User: The target is bacterial ammonia monooxygenase, possibly just one domain of it.

Target sequence: MSKVREIKSSLNETKLLFECPGCGYAHVVDSRWNFNDDFDKPTFSPSVLVNKDDSTRRCHSFVTDGKIRFLDDCYHELAGKTVDLPDLDLDEWE

Starting nanobody: QVQLVETGGGLVQAGGSLRLSCAASGRTISSAPIAWFRQAPGTEREFVALINRIDRTNYADSVKGRFVISRDNDKNMAYLQMNSLKSEDTAIYYCGAVRYLPADLYSDAEGYKYWGQGTQVTVSS

A model of the two together, with the target as the first chain:
Amino acid sequence: MSKVREIKSSLNETKLLFECPGCGYAHVVDSRWNFNDDFDKPTFSPSVLVNKDDSTRRCHSFVTDGKIRFLDDCYHELAGKTVDLPDLDLDEWE
Amino acid sequence: QVQLVETGGGLVQAGGSLRLSCAASGRTISSAPIAWFRQAPGTEREFVALINRIDRTNYADSVKGRFVISRDNDKNMAYLQMNSLKSEDTAIYYCGAVRYLPADLYSDAEGYKYWGQGTQVTVSS
Repeated sequence: MSKVREIKSSLNETKLLFECPGCGYAHVVDSRWNFNDDFDKPTFSPSVLVNKDDSTRRCHSFVTDGKIRFLDDCYHELAGKTVDLPDLDLDEWE
Repeated sequence: QVQLVETGGGLVQAGGSLRLSCAASGRTISSAPIAWFRQAPGTEREFVALINRIDRTNYADSVKGRFVISRDNDKNMAYLQMNSLKSEDTAIYYCGAVRYLPADLYSDAEGYKYWGQGTQVTVSS
């Protein structure tokens, strides 16, 4: 089951989406990240940092081999932990 | 098809309460982000409240402490309990849904793909 899917921005730029188990939101990366082209065991570099300037909503992680490792500065209860990325439901709402 | 239907709107005196319901059909809204937005005449849709995939909630500052969003996955329903209503809460209220919601779009109507037709809430003083 894929853990990452391609999406298109309003500017037709290809981006990659994964679900964050800590936030309950999707996170989106673009061409600024290196991607190992493995949709089942994704690796991105560098880290993924969402809401950098808002410590009440900051989420900071490394995605490696289909796992997500949260750094200690995350706002949510998975800070400092490593868990599997959720599989995506590729059967989108039709 | 995915359909959302809002109910529970009406006329209420300031200081009163209403409970809005969002019924989904065609597909379950379990483990999906559901939000309420509202629109007064001459304005854009305004974010009100969100319950995300893991039941984490977010509220607009203008409604914090007064409104409570919740869901009942068994009934395929989401709810907005509105307390201490004010005249500025008068609007058409819409529920919106999407399968995967990017974190930076949670309060933006653009982040949601499916919408109901709305239910009118009118708060008299």

Where is the site?

Reply: It spans the target's strands and loops around E19 to V28, plus R57, Y75 to E77 and the acidic tail around W93. All structures and binding effects here are computed, not measured. Numbering runs sequentially along each chain, without an antibody scheme. Each candidate carries substitutions in the incumbent, the best binder so far, and is compared with it.

User: In CDR3, P102 touches target V28, while A103 meets target Y25 and pairs backbones with A26. Does P102D/A103E enhance affinity, reduce it or leave it unchanged?

Reply: It is predicted to enhance it, and becomes the incumbent. Those contacts persist, and E103 adds a hydrogen bond to target N51 and a salt bridge to R57. That charge pairing plausibly helps, though neither substitution is tested alone.

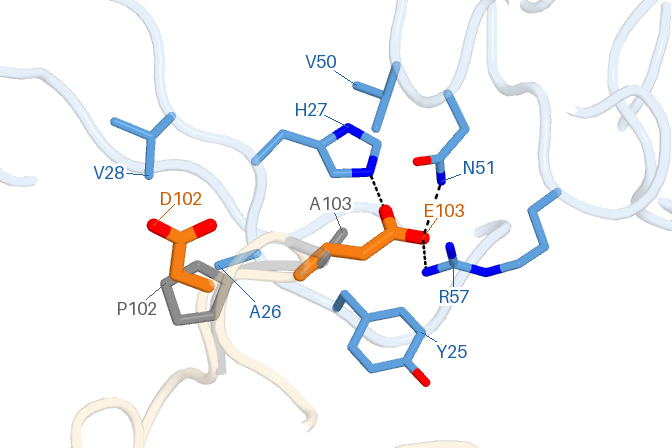
P102D/A103E near target V28, N51 and R57, with old side chains gray, new ones orange and target residues blue. Dashes in these pictures mark polar contacts in a single prediction; a bond that most other predictions lack is treated as absent in the text.

User: Y106 in CDR3 grazes target Y25 and R57. Does Y106P hurt binding?

Reply: Yes, predicted binding suffers. P106 rests against target Y25, but binder N52, R56 and N58 each lose hydrogen bonding. Proline's rigid backbone may shift the fit.

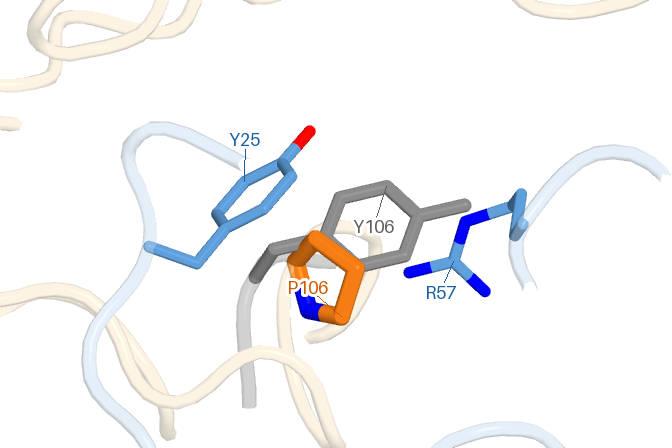
Y106P beside target Y25 and R57.

User: L50 in CDR2 lies against target Y25. How well does L50K bind?

Reply: Probably much less well, with no reliable pose predicted. Burying a charge where leucine covers an aromatic ring is likely costly.

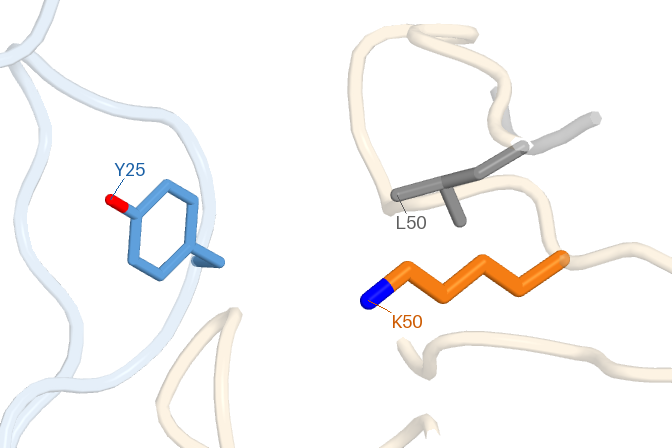
L50K beside target Y25.

User: N52 in CDR2 touches target G24 and Y25 and hydrogen-bonds to the C23 and G24 backbone. Y100 in CDR3 touches target L17, E19 and L88 and bonds to D89's backbone. What happens with N52Y/Y100W?

Reply: Predicted affinity falls sharply, and the placement becomes uncertain. Either larger ring could crowd the interface.

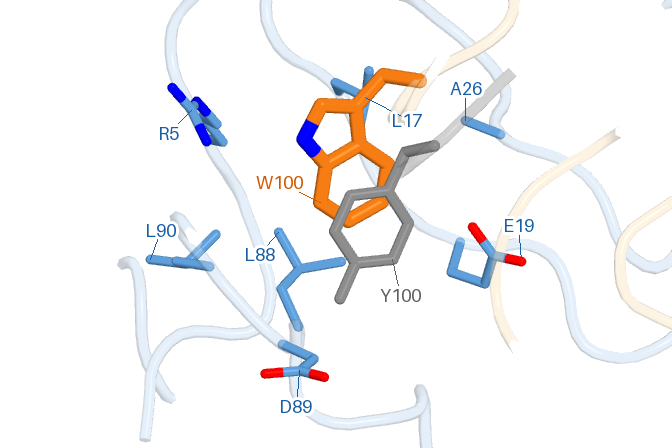
Y100W among target L17, E19, L88 and D89.

User: N58 hydrogen-bonds to target Y25. R99 in CDR3 forms a salt bridge with target D89 and touches W93. How would you categorise N58W/R99F?

Reply: Strongly affinity-reducing in the prediction, with no dependable pose. Both swap polar groups for bulky rings, and this pair cannot separate their effects.

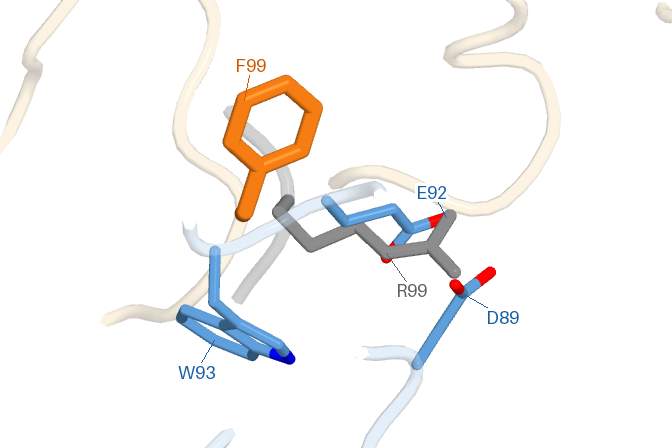
R99F near target D89, E92 and W93.

User: R56 in CDR2 bonds to the target's G22 and C23 backbone, touches Y75 and pairs with E77. Y106 brushes target Y25 and R57. Would R56P/Y106S cost any binding?

Reply: Yes, a great deal is the prediction, and no clear pose emerges. Proline cannot supply arginine's charge or hydrogen bonds, a likely cause, though serine may contribute.

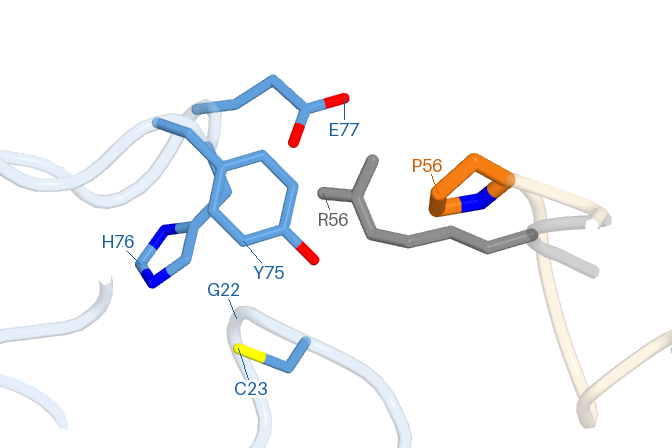
R56P overlaid on the incumbent's pose, near target G22, C23, Y75 and E77.

User: R99 contacts target D89 and W93, while L101 touches target Y25 and pairs backbones with A26. How well does R99A/L101V bind?

Reply: Probably less well. V101 keeps leucine's contacts and A99 still touches target W93, but the salt bridge goes. Binder Y100 also loses target L17, and binder D102 loses V28, so the smaller side chains may loosen CDR3's fit.

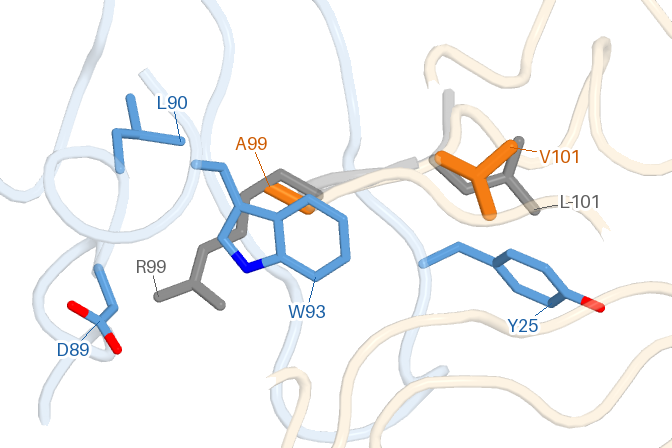
R99A/L101V near target Y25, D89 and W93.

User: R27 in CDR1 skims target E92, and R99 meets target D89 and W93. What does R27K/R99L do to affinity?

Reply: Predicted affinity rises, making this the incumbent. K27 settles against target W93, L99 touches E92 and W93, and binder T28 and I29 gain contact with W93. Better enclosure of that tryptophan seems to outweigh the lost salt bridge, though the credit belongs to the pair.

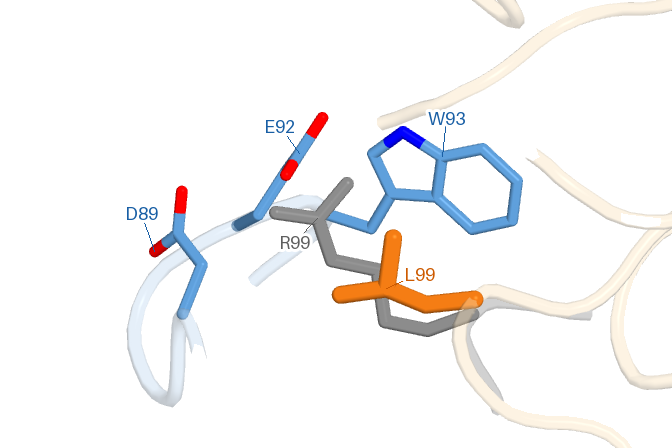
R99L near target D89, E92 and W93.

User: L101 sits against target Y25 and pairs with A26's backbone. Is L101M enhancing, reducing or neutral?

Reply: Affinity-reducing, as modelled. Methionine makes the same contacts, so they do not explain the drop.

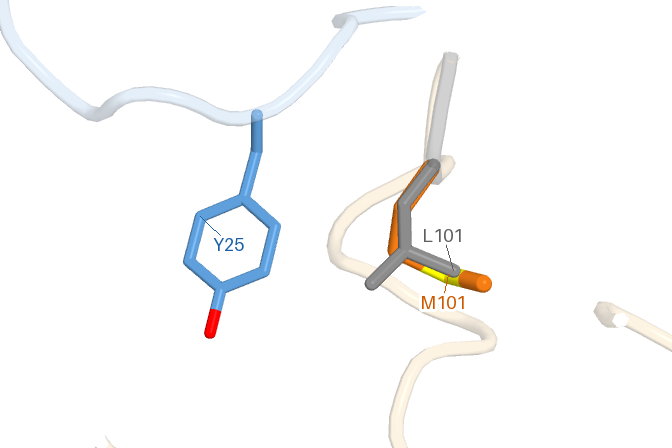
L101M beside target Y25.

User: Y100 lies among target L17, E19 and L88 and bonds to D89's backbone. Does Y100D harm binding?

Reply: Yes, predicted binding suffers badly, leaving no trustworthy pose. Aspartate removes the ring and probably repels target E19 and D89.

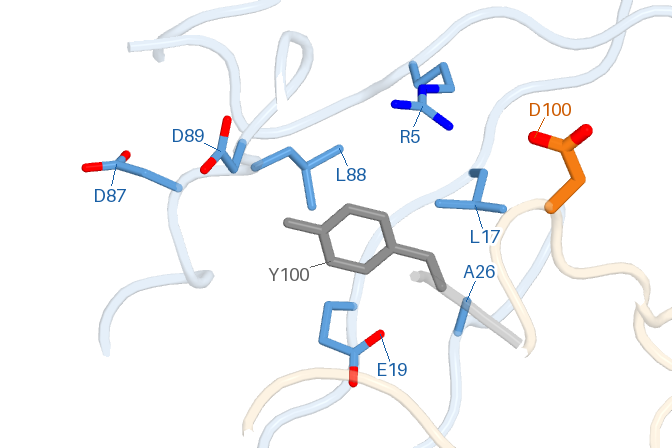
Y100D overlaid on the incumbent's pose, near target L17, E19, L88 and D89.

User: L101 meets target Y25 and A26. Y114 in CDR3 lies against target W93 and bonds to its backbone. How does L101Y/Y114R fare?

Reply: It probably binds far less well, and its position is unresolved. Crowding at target Y25 or losing an aromatic partner for W93 could be responsible.

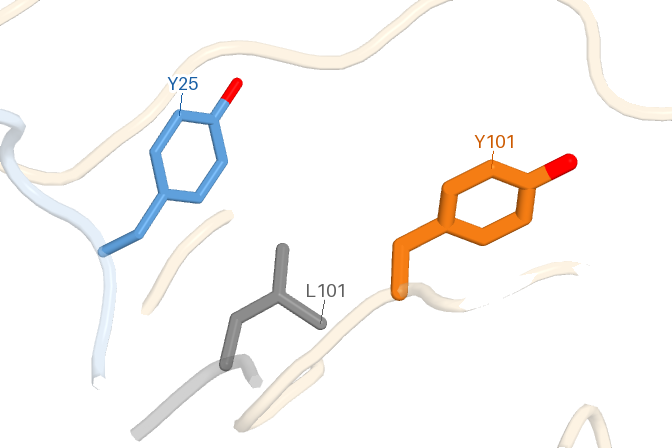
L101Y overlaid on the incumbent's pose, beside target Y25.

User: N58 hydrogen-bonds to target Y25, and Y106 lightly touches target Y25 and R57. What happens with N58L/Y106Q?

Reply: Predicted affinity holds steady, so the incumbent stays. L58 makes no lasting contact, while Q106 touches and hydrogen-bonds to target Y25, perhaps compensating.

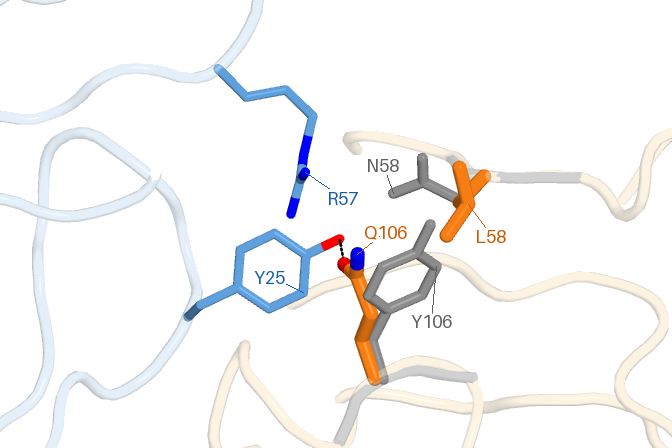
N58L/Y106Q near target Y25 and R57.

User: R53 in CDR2 touches target G24 and forms a salt bridge with E19. Which category fits R53Q?

Reply: Strongly affinity-reducing, by prediction. Q53 retains only target G24, and binder T28 loses its bond to target W93. The shorter, neutral side chain's failure to pair with E19 is the likely cause.

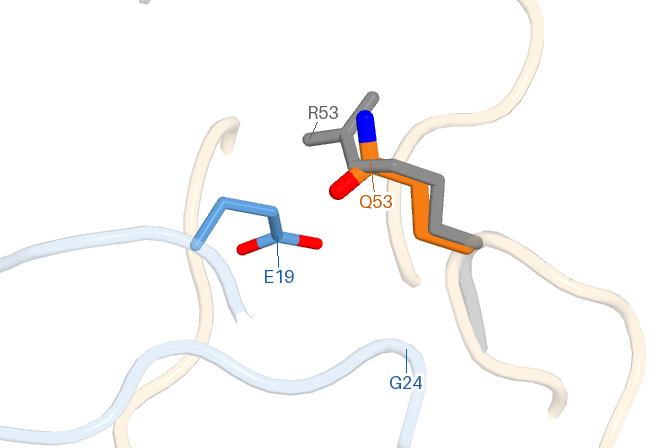
R53Q beside target E19 and G24.

User: N52 bonds to the target's C23 and G24 backbone and touches Y25. I54 covers target C23 and G24. Does N52S/I54V weaken binding?

Reply: Yes, severely in the prediction. S52 keeps only target Y25 and V54 only G24, while binder L99 loses target E92. The shorter side chains seem unable to grip this turn.

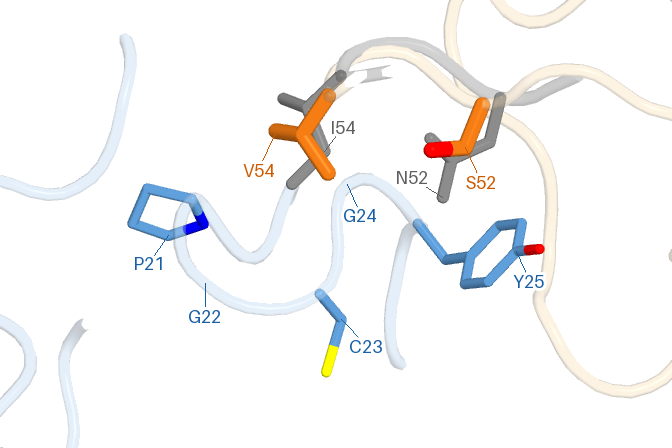
N52S/I54V along target P21 to Y25.

User: R53 meets target E19 and G24, and L99 touches target E92 and W93. How well does R53P/L99F bind?

Reply: Probably much less well, with no settled pose. Losing the E19 partner could suffice, given R53Q, so phenylalanine's part is unclear.

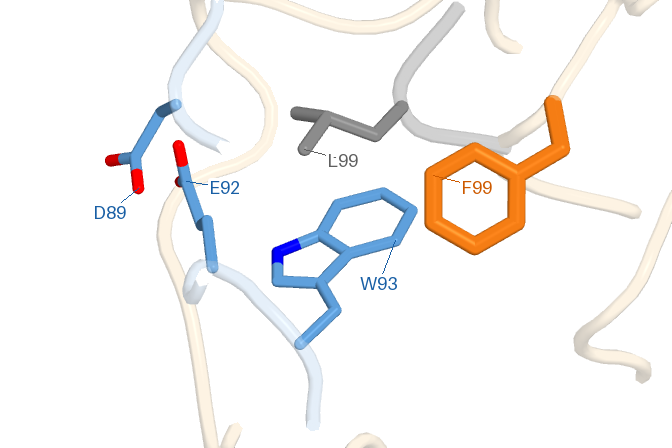
L99F overlaid on the incumbent's pose, near target D89, E92 and W93.

User: N58 hydrogen-bonds to target Y25. What happens with N58W alone?

Reply: Predicted affinity falls steeply. W58 contacts target R57 instead, and binder L99 loses target E92. Since N58L/Y106Q is tolerated, bulk seems a likelier problem than the missing hydrogen bond.

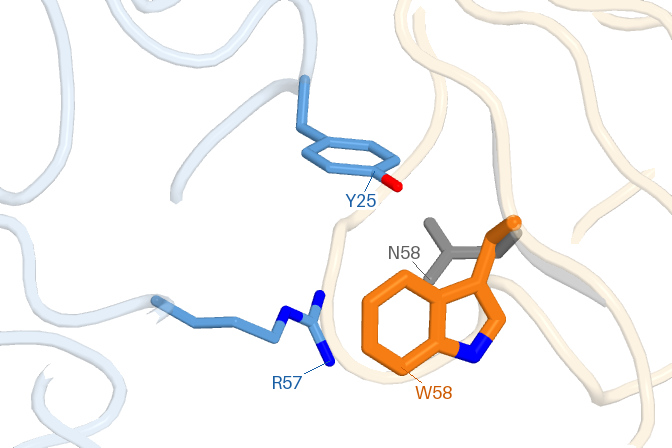
N58W between target Y25 and R57.

User: N52 holds the target's C23 to Y25 stretch, and D102 touches target V28. How would you classify N52P/D102E?

Reply: Affinity-reducing, as computed. E102 keeps target V28, but P52 touches only Y25. Binder I54 gains target G22, while binder T28, R53 and R56 lose contacts. Removing asparagine's hydrogen bonds may unsettle CDR2.

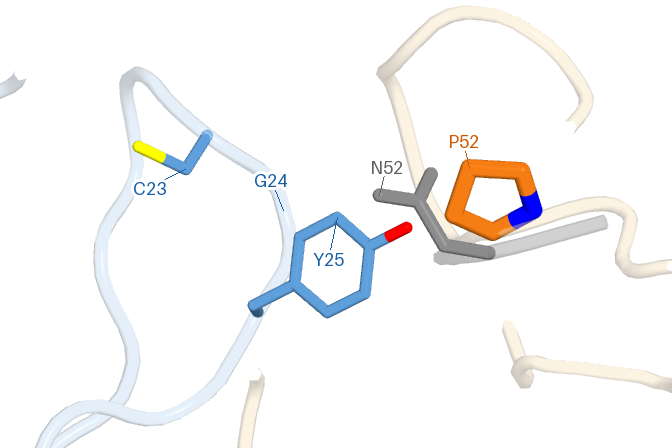
N52P beside target C23, G24 and Y25.

User: L99 touches target E92 and W93, and Y100 meets target L17, E19, L88 and D89. Is L99H/Y100L detrimental?

Reply: Yes, predicted binding weakens. H99 contacts target L88 to L90 and W93, and L100 contacts R5, L17, A26 and L88. However, tyrosine's hydrogen bond disappears, binder K27 and T28 release target W93, and binder N52 loses its bond to target G24. Those losses apparently outweigh the new packing.

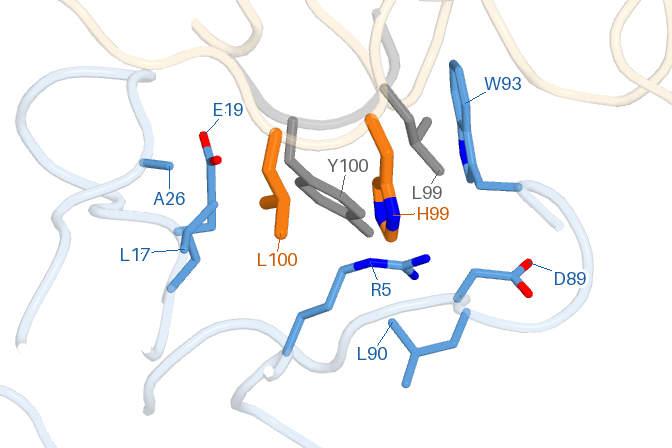
L99H/Y100L near target R5, L17, D89 and W93.

User: I54 in CDR2 covers target C23 and G24. How well does I54L bind?

Reply: Probably better, and it becomes the incumbent. L54 keeps both contacts and reaches target G22, although binder N58 loses its bond to target Y25. Leucine branches farther from the backbone, which may suit this glycine-rich turn.

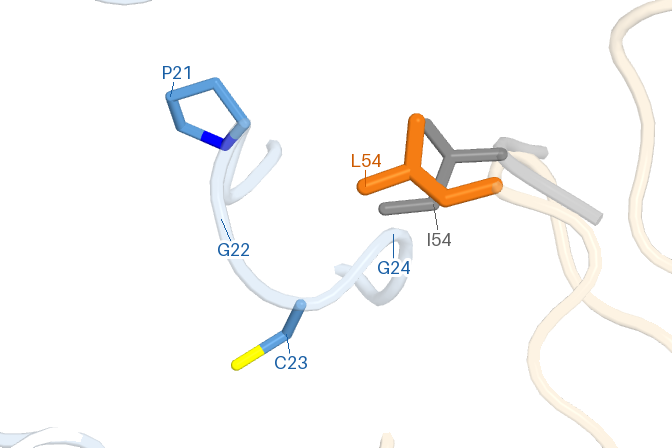
I54L along target P21 to G24.

User: Which design is best overall?

Reply: The one carrying R27K/I54L/R99L/P102D/A103E. It is predicted to bind far better than the start, with a confidently modelled interface.

Final sequence: QVQLVETGGGLVQAGGSLRLSCAASGKTISSAPIAWFRQAPGTEREFVALINRLDRTNYADSVKGRFVISRDNDKNMAYLQMNSLKSEDTAIYYCGAVLYLDEDLYSDAEGYKYWGQGTQVTVSS

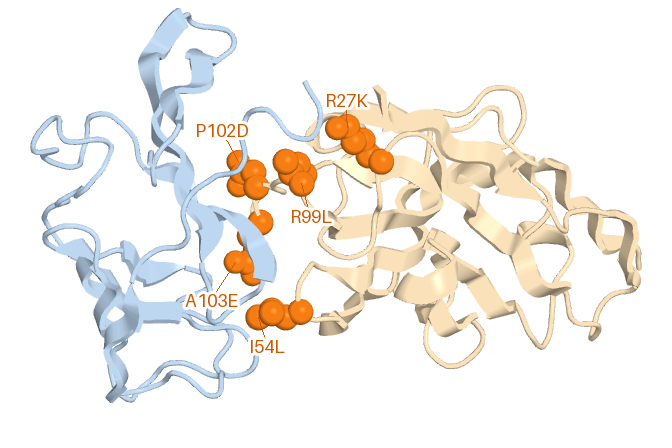
The final complex, with the target pale blue, the binder pale orange and substituted side chains as orange spheres.

User: What does this target want from a binder?

Reply: Along the target's E19 to A26 stretch, the predictions favor arginine at binder position 53 for E19, asparagine at 52 for backbone hydrogen bonds, and leucine at 54 over the turn. Binder R56, which also reaches target E77, appears worth keeping.

Around target Y25, they favor leucines at binder 50 and 101, with D102/E103 bringing a negative charge to target R57. At the tail, they favor binder Y100 against target L88, and K27, L99 and Y114 around target W93.

They disfavor lysine at binder 50, aspartate at 100, methionine at 101, tryptophan at 58, proline at 106 and losing the positive charge at 53. Every candidate with a new CDR2 proline or shortened side chains at 52 and 54 also fares worse, though those effects are seen only in combination.